Mutating a nanobody against an IPT/TIG domain-containing protein

A phenylalanine in a loop, with glutamates close by along the chain, was the most distinctive residue of the binding site on this target, an IPT/TIG domain-containing protein from Rhodobacterales. The binder was a 117-residue nanobody, numbered sequentially rather than by an antibody scheme. Every structure and binding outcome described here was computed, and none was measured.

Target sequence: MNIILSPVRLDTQLELFKSGDTLTINGEAFDFSALPAGATLPRAAINCDWIAGDVTRDEAGVLTVPVVLPHGGNAPEETCFPEPLVDVPDGPVELPPYNTEEILE

Starting nanobody: EVQLVESGGGLVQPGGSLRLSCAASGGTISNHPVGWFRQAPGKEREFVAAIYWSPGITAYADSVKGRFTISADNSKNTAYLQMNSLKPEDTAVYYCAKKRSRYSTDWGQGTLVTVSS

This is the structural model for those sequences.
């Protein structure tokens, strides 16, 4: 499973947990196991505001899930323009930090 | 490091269209994610659109979805942002961005888009 992060300035935090083809988003599970290889699940068919786009499964059977990435006003570059999460292992998903550690002086 | 030069900005009436270009030199645009960001006066810079080459997907901010299209021509080493149905709220300096690594991004100088009657 690959996860594409779409950065958005939001105050709400995000927690992701992956188990196989199931992505749990802030405690709500979304199971994509029924999506066939080479198929697309339109964003409009998904009742989750954290899903940022169409969910796809490639011909090799690999899921790609676009997810909204919330960030603060002092977020680092890794969060403001994040790289995709590739071949995400099961368990808690490590996300780029919401803000940089404070350097306000 | 990649140098990015945006072009195609200008003044346009509401409902109009513009196509922004981002020409890259000193490296390819197809090895790391490429995106467009914008910053309106007095506001924070915000994400607009991106291309992720692996796995080959595009992403859009909700505010532009269905109106803006990001694309690229790798033979010209250039990314594009097609902006349709422009609104006054789209007025901003638009920046092209390319990831260099997880922690660093190359930014263009920006091109001004003004949407006003």
């Amino acid at each position: 499973m690959n996860i594409i992060l779409s950065p958005v300035r939001l105050d709400t935090q995000l927690e992701l947990f992956k188990s196989g083809d199931t992505l749990t988003i802030n405690g709500e599970a979304f199971d994509f196991s029924a999506l066939p290889a080479g198929a697309t699940l339109p964003r409009a068919a998904i009742n989750c505001d954290w899903i940022a786009g169409d969910v796809t499964r490639d011909e090799a059977g690999v899921l790609t899930v676009p997810v909204v990435l919330p960030h603060g006003g002092n977020a680092p570059e890794e969060t403001c323009f994040p790289e995709p999460l590739v071949d995400v292992p099961d368990g808690p998903v490590e996300l780029p930090p919401y803000n940089t550690e404070e350097i306000l002086e | 490091e990649v140098q990015l030069v945006e072009s195609g900005g200008g003044l346009v009436q509401p409902g109009g269209s513009l196509r922004l270009s981002c020409a890259a030199s000193g490296g390819t645009i197809s090895n790391h994610p490429v995106g467009w960001f914008r910053q309106a006066p007095g506001k924070e810079r915000e994400f607009v659109a991106a291309i992720y080459w692996s796995p080959g997907i595009t992403a859009y901010a909700d505010s532009v979805k269905g109106r803006f299209t990001i694309s690229a021509d790798n033979s010209k080493n250039t990314a594009y942002l097609q902006m349709n149905s422009l609104k006054p709220e789209d007025t901003a300096v638009y920046y092209c961005a390319k990831k260099r690594s997880r922690y660093s991004t190359d930014w263009g100088q920006g091109t001004l888009v003004t949407v006003s009657s």

In the starting model, the nanobody's Pro33, Phe37, Ala97, Lys99 and Thr105 surrounded that phenylalanine, the target's Phe81. CDR3 also met the target's acidic Glu77, Glu78 and Glu83, while CDR2 lay against its Ile4, Thr64 and Pro84. Each mutant was made from, and compared with, the best design so far, called the parent.

1. Mutant K99Q with T105A had a predicted effect that was strongly unfavorable for binding. In the parent's CDR3, Lys99 lay against the target's Phe81 and hydrogen-bonded to its backbone, while Thr105 touched the same ring and hydrogen-bonded to the target's Glu77. The mutant had no reliable bound structure. Glutamine is shorter than lysine and uncharged, and alanine lacks a hydroxyl, so either mutation could have loosened the hold on this acidic stretch.

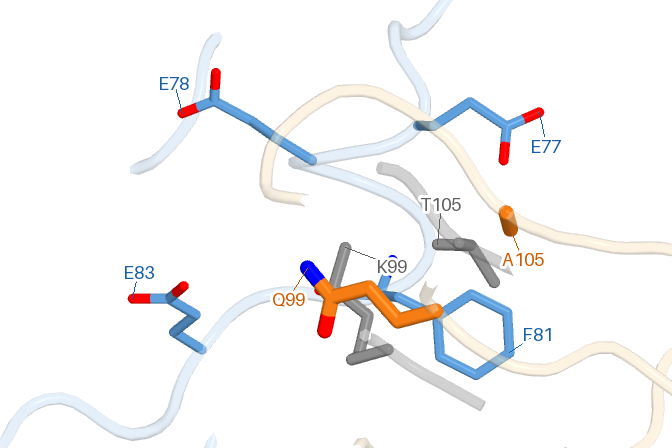
K99Q and T105A near the target's Glu77, Glu78, Phe81 and Glu83, with old side chains in gray, new ones in orange and target residues in blue. Throughout, dashed lines are the polar contacts of just the one model drawn; some don't hold up in repeat predictions, and the text doesn't count them.

2. Predicted affinity following S101T and S104T turned out essentially unchanged. Both sat in CDR3, at the margin of the interface. Ser101 had grazed the target's Glu83, whereas Thr101 made no lasting contact. Position 104 went from no lasting contact to brushing the target's Glu77, and the nanobody's Thr105 added a backbone hydrogen bond to that glutamate. The extra methyl groups seemed tolerated, but the parent was kept.

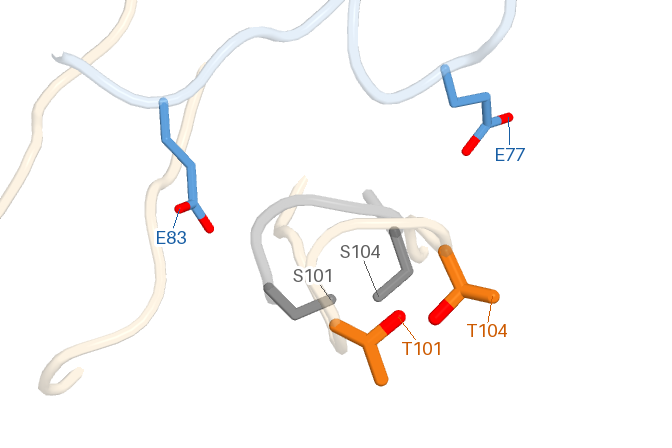
S101T and S104T near the target's Glu77 and Glu83.

3. For G35Y with R102K, the computed binding verdict was strongly unfavorable. Gly35 in CDR1 had only just reached the target's Phe81. Arg102 in CDR3 had formed a salt bridge with the target's Glu78 and a backbone hydrogen bond to its Glu83. No convincing complex emerged for the mutant. Tyrosine may have filled space that Phe81 needed, although lysine, which keeps arginine's charge but has less reach, could also have contributed.

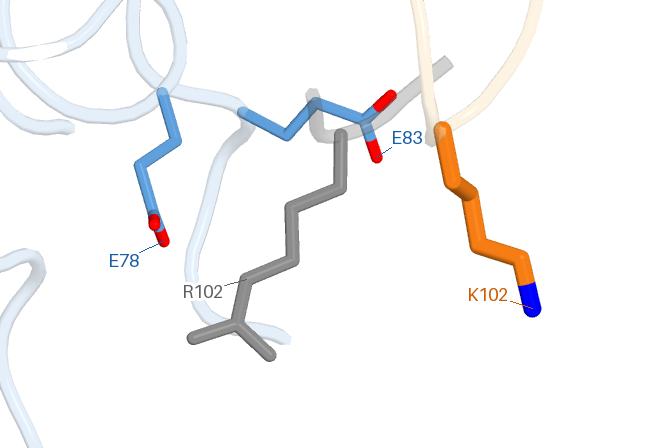
R102K near the target's Glu78 and Glu83, with the mutant laid onto the parent's pose.

4. The bottom line on P55L with I57A was greatly improved predicted binding. In CDR2, Pro55 had rested on the target's Thr64, whereas Leu55 lay against its Asn2, Ile4 and Pro84. Shortening Ile57 to alanine left only a faint contact with Ile4, and the nanobody's Ala50 newly packed against Phe81. Leucine plausibly covered the largely nonpolar Ile4 and Pro84 patch better, with alanine making room, though the two were not tested separately. This mutant became the parent.

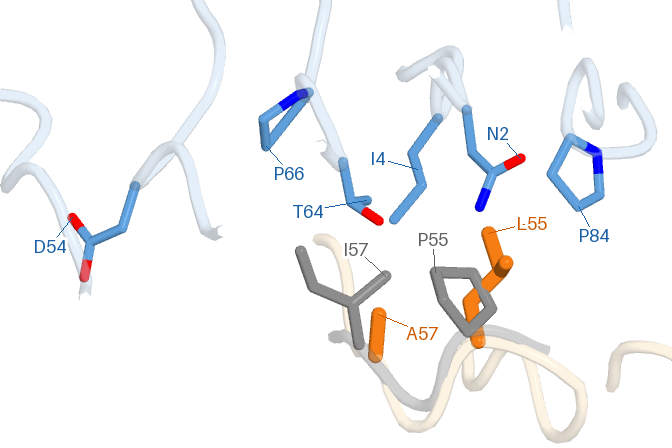
P55L and I57A near the target's Asn2, Ile4, Thr64 and Pro84.

5. Mutant P33K with Y52W had a modelled effect that was highly unfavorable for binding. Pro33 in CDR1 had sat against the target's Phe81. Tyr52 in CDR2 had covered the target's Ile4 and Pro84 and hydrogen-bonded to the backbone of its Leu5. The mutant could not be placed on the target with confidence. A flexible, charged lysine may have been a poor substitute for a compact ring beside Phe81, and tryptophan may have been too bulky for its patch.

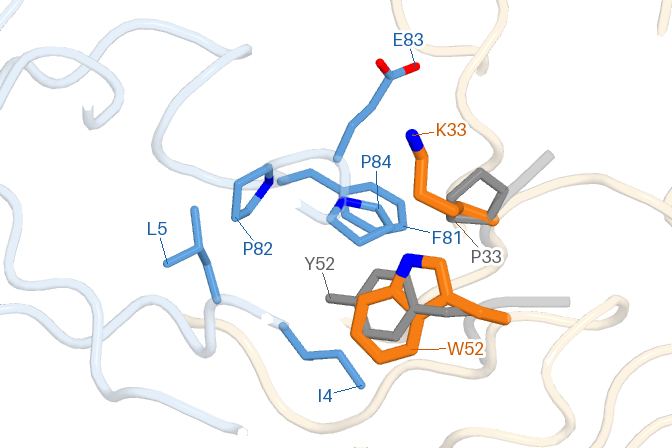
P33K and Y52W near the target's Ile4, Leu5, Phe81 and Pro84, with the mutant superimposed on the parent's pose.

6. Expected affinity following P33W and S104T turned out far lower. The parent's Pro33 contact with the target's Phe81 and its light Ser104 contact with Glu77 gave way to an uncertain binding arrangement. Since S104T had been tolerated in mutant 2, albeit on an earlier parent, suspicion fell mainly on the tryptophan, which probably crowded Phe81.

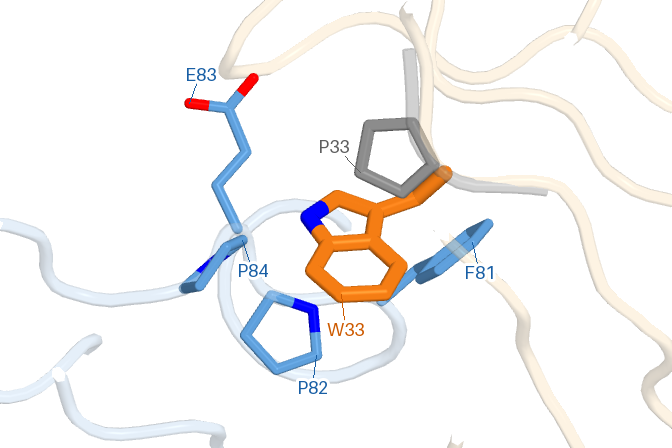
P33W near the target's Phe81, Pro82, Glu83 and Pro84, with the mutant laid onto the parent's pose.

7. For G35T with S104L, the predicted verdict on binding was strongly unfavorable. Gly35 and Ser104 had only skimmed the target's Phe81 and Glu77, respectively, yet the mutant gave no dependable complex. Taken with mutant 3, this suggested that glycine was useful for the space it left beside the ring. A greasy leucine next to the charged Glu77 remained another possible cause.

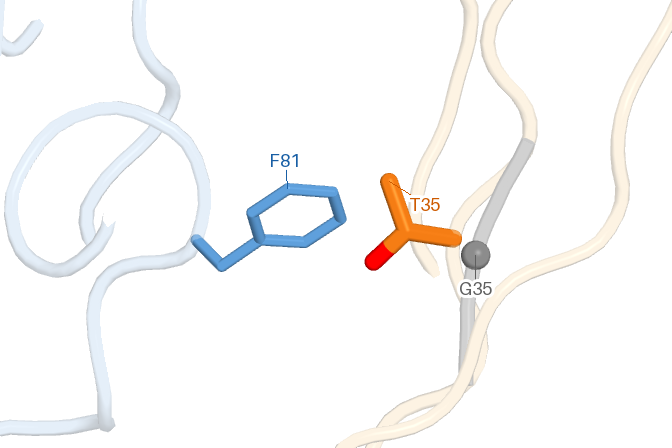
G35T beside the target's Phe81.

8. The bottom line on K99R with S101N was poorer predicted binding. Arg99 kept both of lysine's interactions with the target's Phe81, the packing and the backbone hydrogen bond. Asn101 lost serine's faint touch on the target's Glu83, while the nanobody's Pro33 gained contact with it. These small shifts did not explain the decline, though arginine's broader tip may have fitted less comfortably.

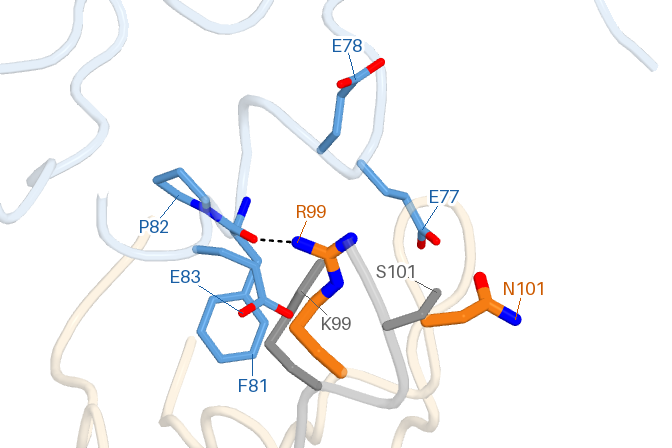
K99R and S101N near the target's Glu77, Glu78, Phe81 and Glu83.

9. Mutant P33M with K99R had a computed effect that was unfavorable for binding. Met33 extended beyond the target's Phe81 to its Pro82 and Glu83, and Arg99 held on to Phe81 while adding a salt bridge to Glu83. Elsewhere, however, the nanobody's Ala50 came away from Phe81 and its Tyr103 from Glu78. The longer side chains may have won their new contacts at the expense of the surrounding fit.

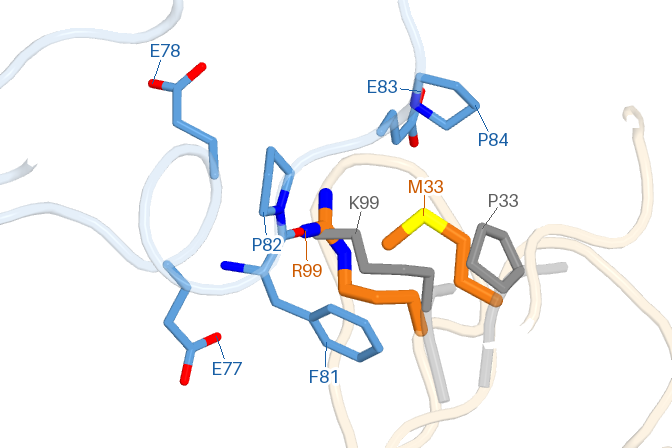
P33M and K99R near the target's Glu78, Phe81, Pro82 and Glu83.

10. Modelled affinity following A57I and K99Q turned out much lower. Ala57 had brushed the target's Ile4, and Lys99 had held Phe81 by both ring and backbone. The mutant had no trustworthy pose. Isoleucine at 57 had been compatible with the starting complex, and K99Q had now twice accompanied a loss of the pose, so glutamine was the likelier cause. Crowding between the nanobody's Ile57 and Leu55 could not be excluded.

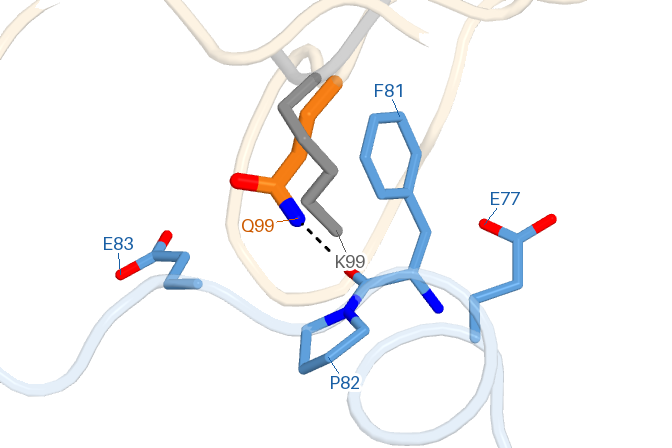
K99Q near the target's Glu77, Phe81, Pro82 and Glu83.

11. For A97Y with Y103K, the computed binding verdict was highly unfavorable. In CDR3, the small Ala97 had lain directly against the target's Phe81, and Tyr103 against its Glu78. No well-defined complex was found for the mutant. Tyrosine at 97 plausibly intruded on the space for Phe81. Lysine at 103 offered a complementary charge to Glu78 but gave up a flat packing surface, and the two effects could not be separated.

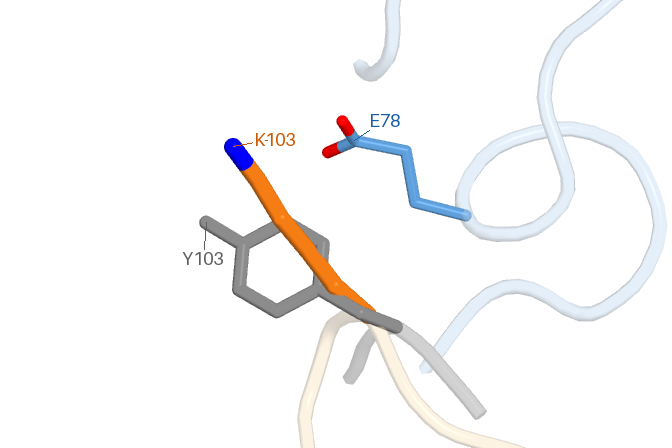
Y103K beside the target's Glu78.

12. The bottom line on G35Y with Y52F was much poorer predicted binding. Gly35 had bordered the target's Phe81, and Tyr52 had covered its Ile4 and Pro84 and bonded to the Leu5 backbone. The mutant's position on the target was unresolved. Phenylalanine removed only a hydroxyl, whereas every enlargement of Gly35 had coincided with a lost pose, so crowding of Phe81 was the more economical explanation.

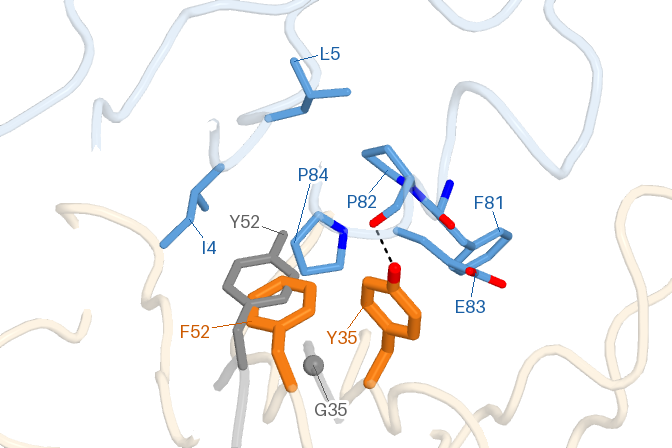
G35Y and Y52F near the target's Ile4, Leu5, Phe81 and Pro84.

13. Mutant T28S with T105S had a predicted effect that was favorable for binding. Position 28 in CDR1 made no lasting target contact with either side chain. Ser105 kept threonine's hydrogen bond to the target's Glu77 and added another through its backbone, while the nanobody's Ala50 lost contact with Phe81. Dropping the methyl group may have let CDR3 settle better. However, a similar backbone bond had brought no gain in mutant 2, and an indirect effect of T28S was possible. Both mutations were carried forward.

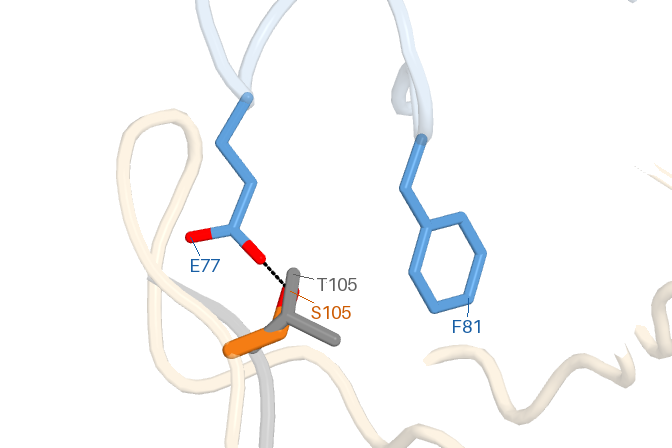
T105S near the target's Glu77 and Phe81.

14. Predicted affinity following H32R and Y52L turned out higher. His32 in CDR1 had made no steady contact, but Arg32 formed a salt bridge with the target's Glu83, which the neighboring Pro33 now also touched. Leu52 covered the target's Ile4 and Pro84 as tyrosine had, and the earlier hydrogen bond to Leu5 was already absent in this parent. The new charge pair was a plausible source of the gain, although leucine may also have suited the nonpolar patch better. This mutant became the parent.

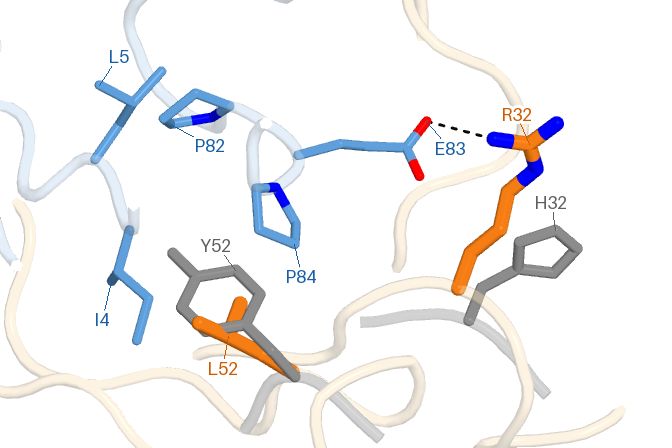
H32R and Y52L near the target's Ile4, Glu83 and Pro84.

15. For S54D with S101R, the modelled binding verdict was strongly unfavorable. Ser54 in CDR2 had lightly touched the target's Pro84 and Val86, and the nanobody's new Asp54 made no steady contact. Arg101 merely grazed the target's Glu83, as serine had, forming no salt bridge. The nanobody's Phe47 and Lys99 gained contacts with the target's Ser6 and Glu83, respectively. These changes hardly explained so large a drop, though a carboxylate may have been unwelcome beside nonpolar residues on an acidic target.

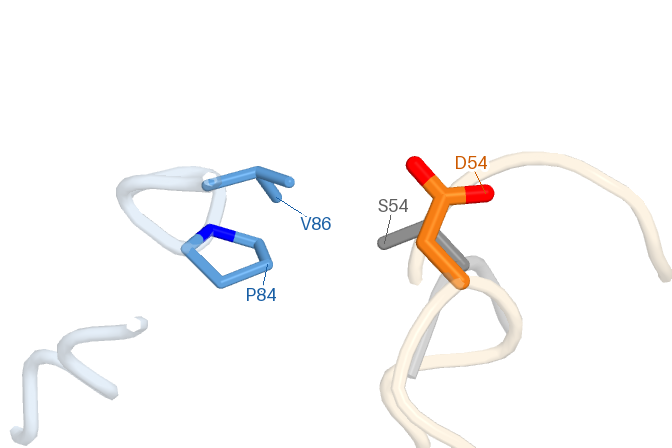
S54D near the target's Pro84 and Val86.

16. The bottom line on K99I with S101R was far poorer expected binding. The parent's Lys99 had packed against and hydrogen-bonded to the target's Phe81, with Ser101 at the edge of Glu83. This mutant yielded no credible complex. Isoleucine is branched and cannot donate a side-chain hydrogen bond. Because mutant 15 had kept a pose with Arg101, losing the lysine was the likelier disruption, though the arginine may have added to the cost.

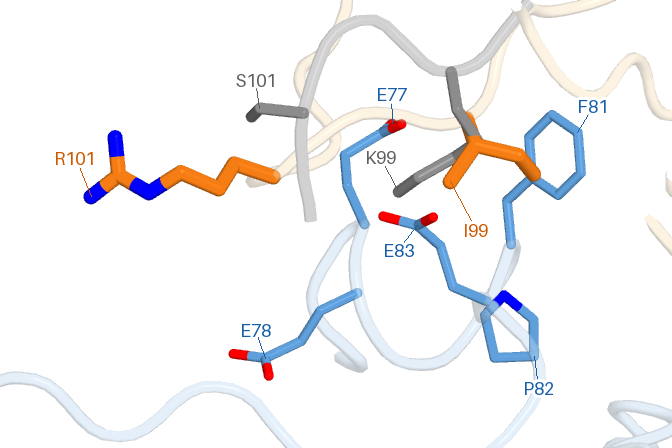
K99I and S101R near the target's Glu77, Glu78, Phe81 and Glu83, with the mutant superimposed on the parent's pose.

The best design overall was mutant 14, carrying T28S, H32R, Y52L, P55L, I57A and T105S. Its complex was modelled with confidence, and its predicted binding was far better than that of the starting nanobody.

Final nanobody: EVQLVESGGGLVQPGGSLRLSCAASGGSISNRPVGWFRQAPGKEREFVAAILWSLGATAYADSVKGRFTISADNSKNTAYLQMNSLKPEDTAVYYCAKKRSRYSSDWGQGTLVTVSS

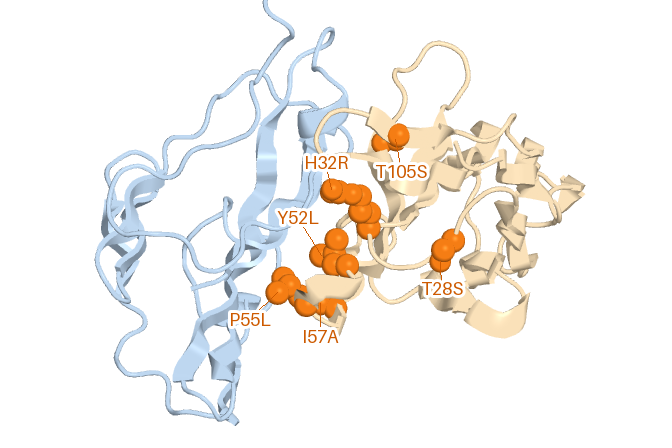
The whole final complex, with the target in pale blue, the nanobody in pale orange and the side chains that differ from the start as orange spheres.

The predictions favored, above all, a snug seat for the target's Phe81, lined by the nanobody's Pro33, Phe37, Ala97 and Lys99 and left open by Gly35. Every mutant that enlarged position 33, 35 or 97 or replaced Lys99, even with arginine, fared worse, although each carried a second mutation. On the target's Ile4 and Pro84 patch, the predictions favored leucines at 52 and 55, with a small alanine at 57.

The target's glutamates were best met by well-placed partners: Arg32 for Glu83, Arg102 and Tyr103 for Glu78, and the hydrogen-bond donors Ser105 and Trp107 for Glu77. The nanobody's framework completed the modelled interface, with Glu44 and Asp62 pairing with the target's Arg9 and Arg43, Phe47 resting on its Pro7, and Lys65 bonding to the backbone of its Ala52. The predictions argued against adding bulk around Phe81 and, more tentatively, against an acid at 54 or an arginine at 101, where neither charge found a partner.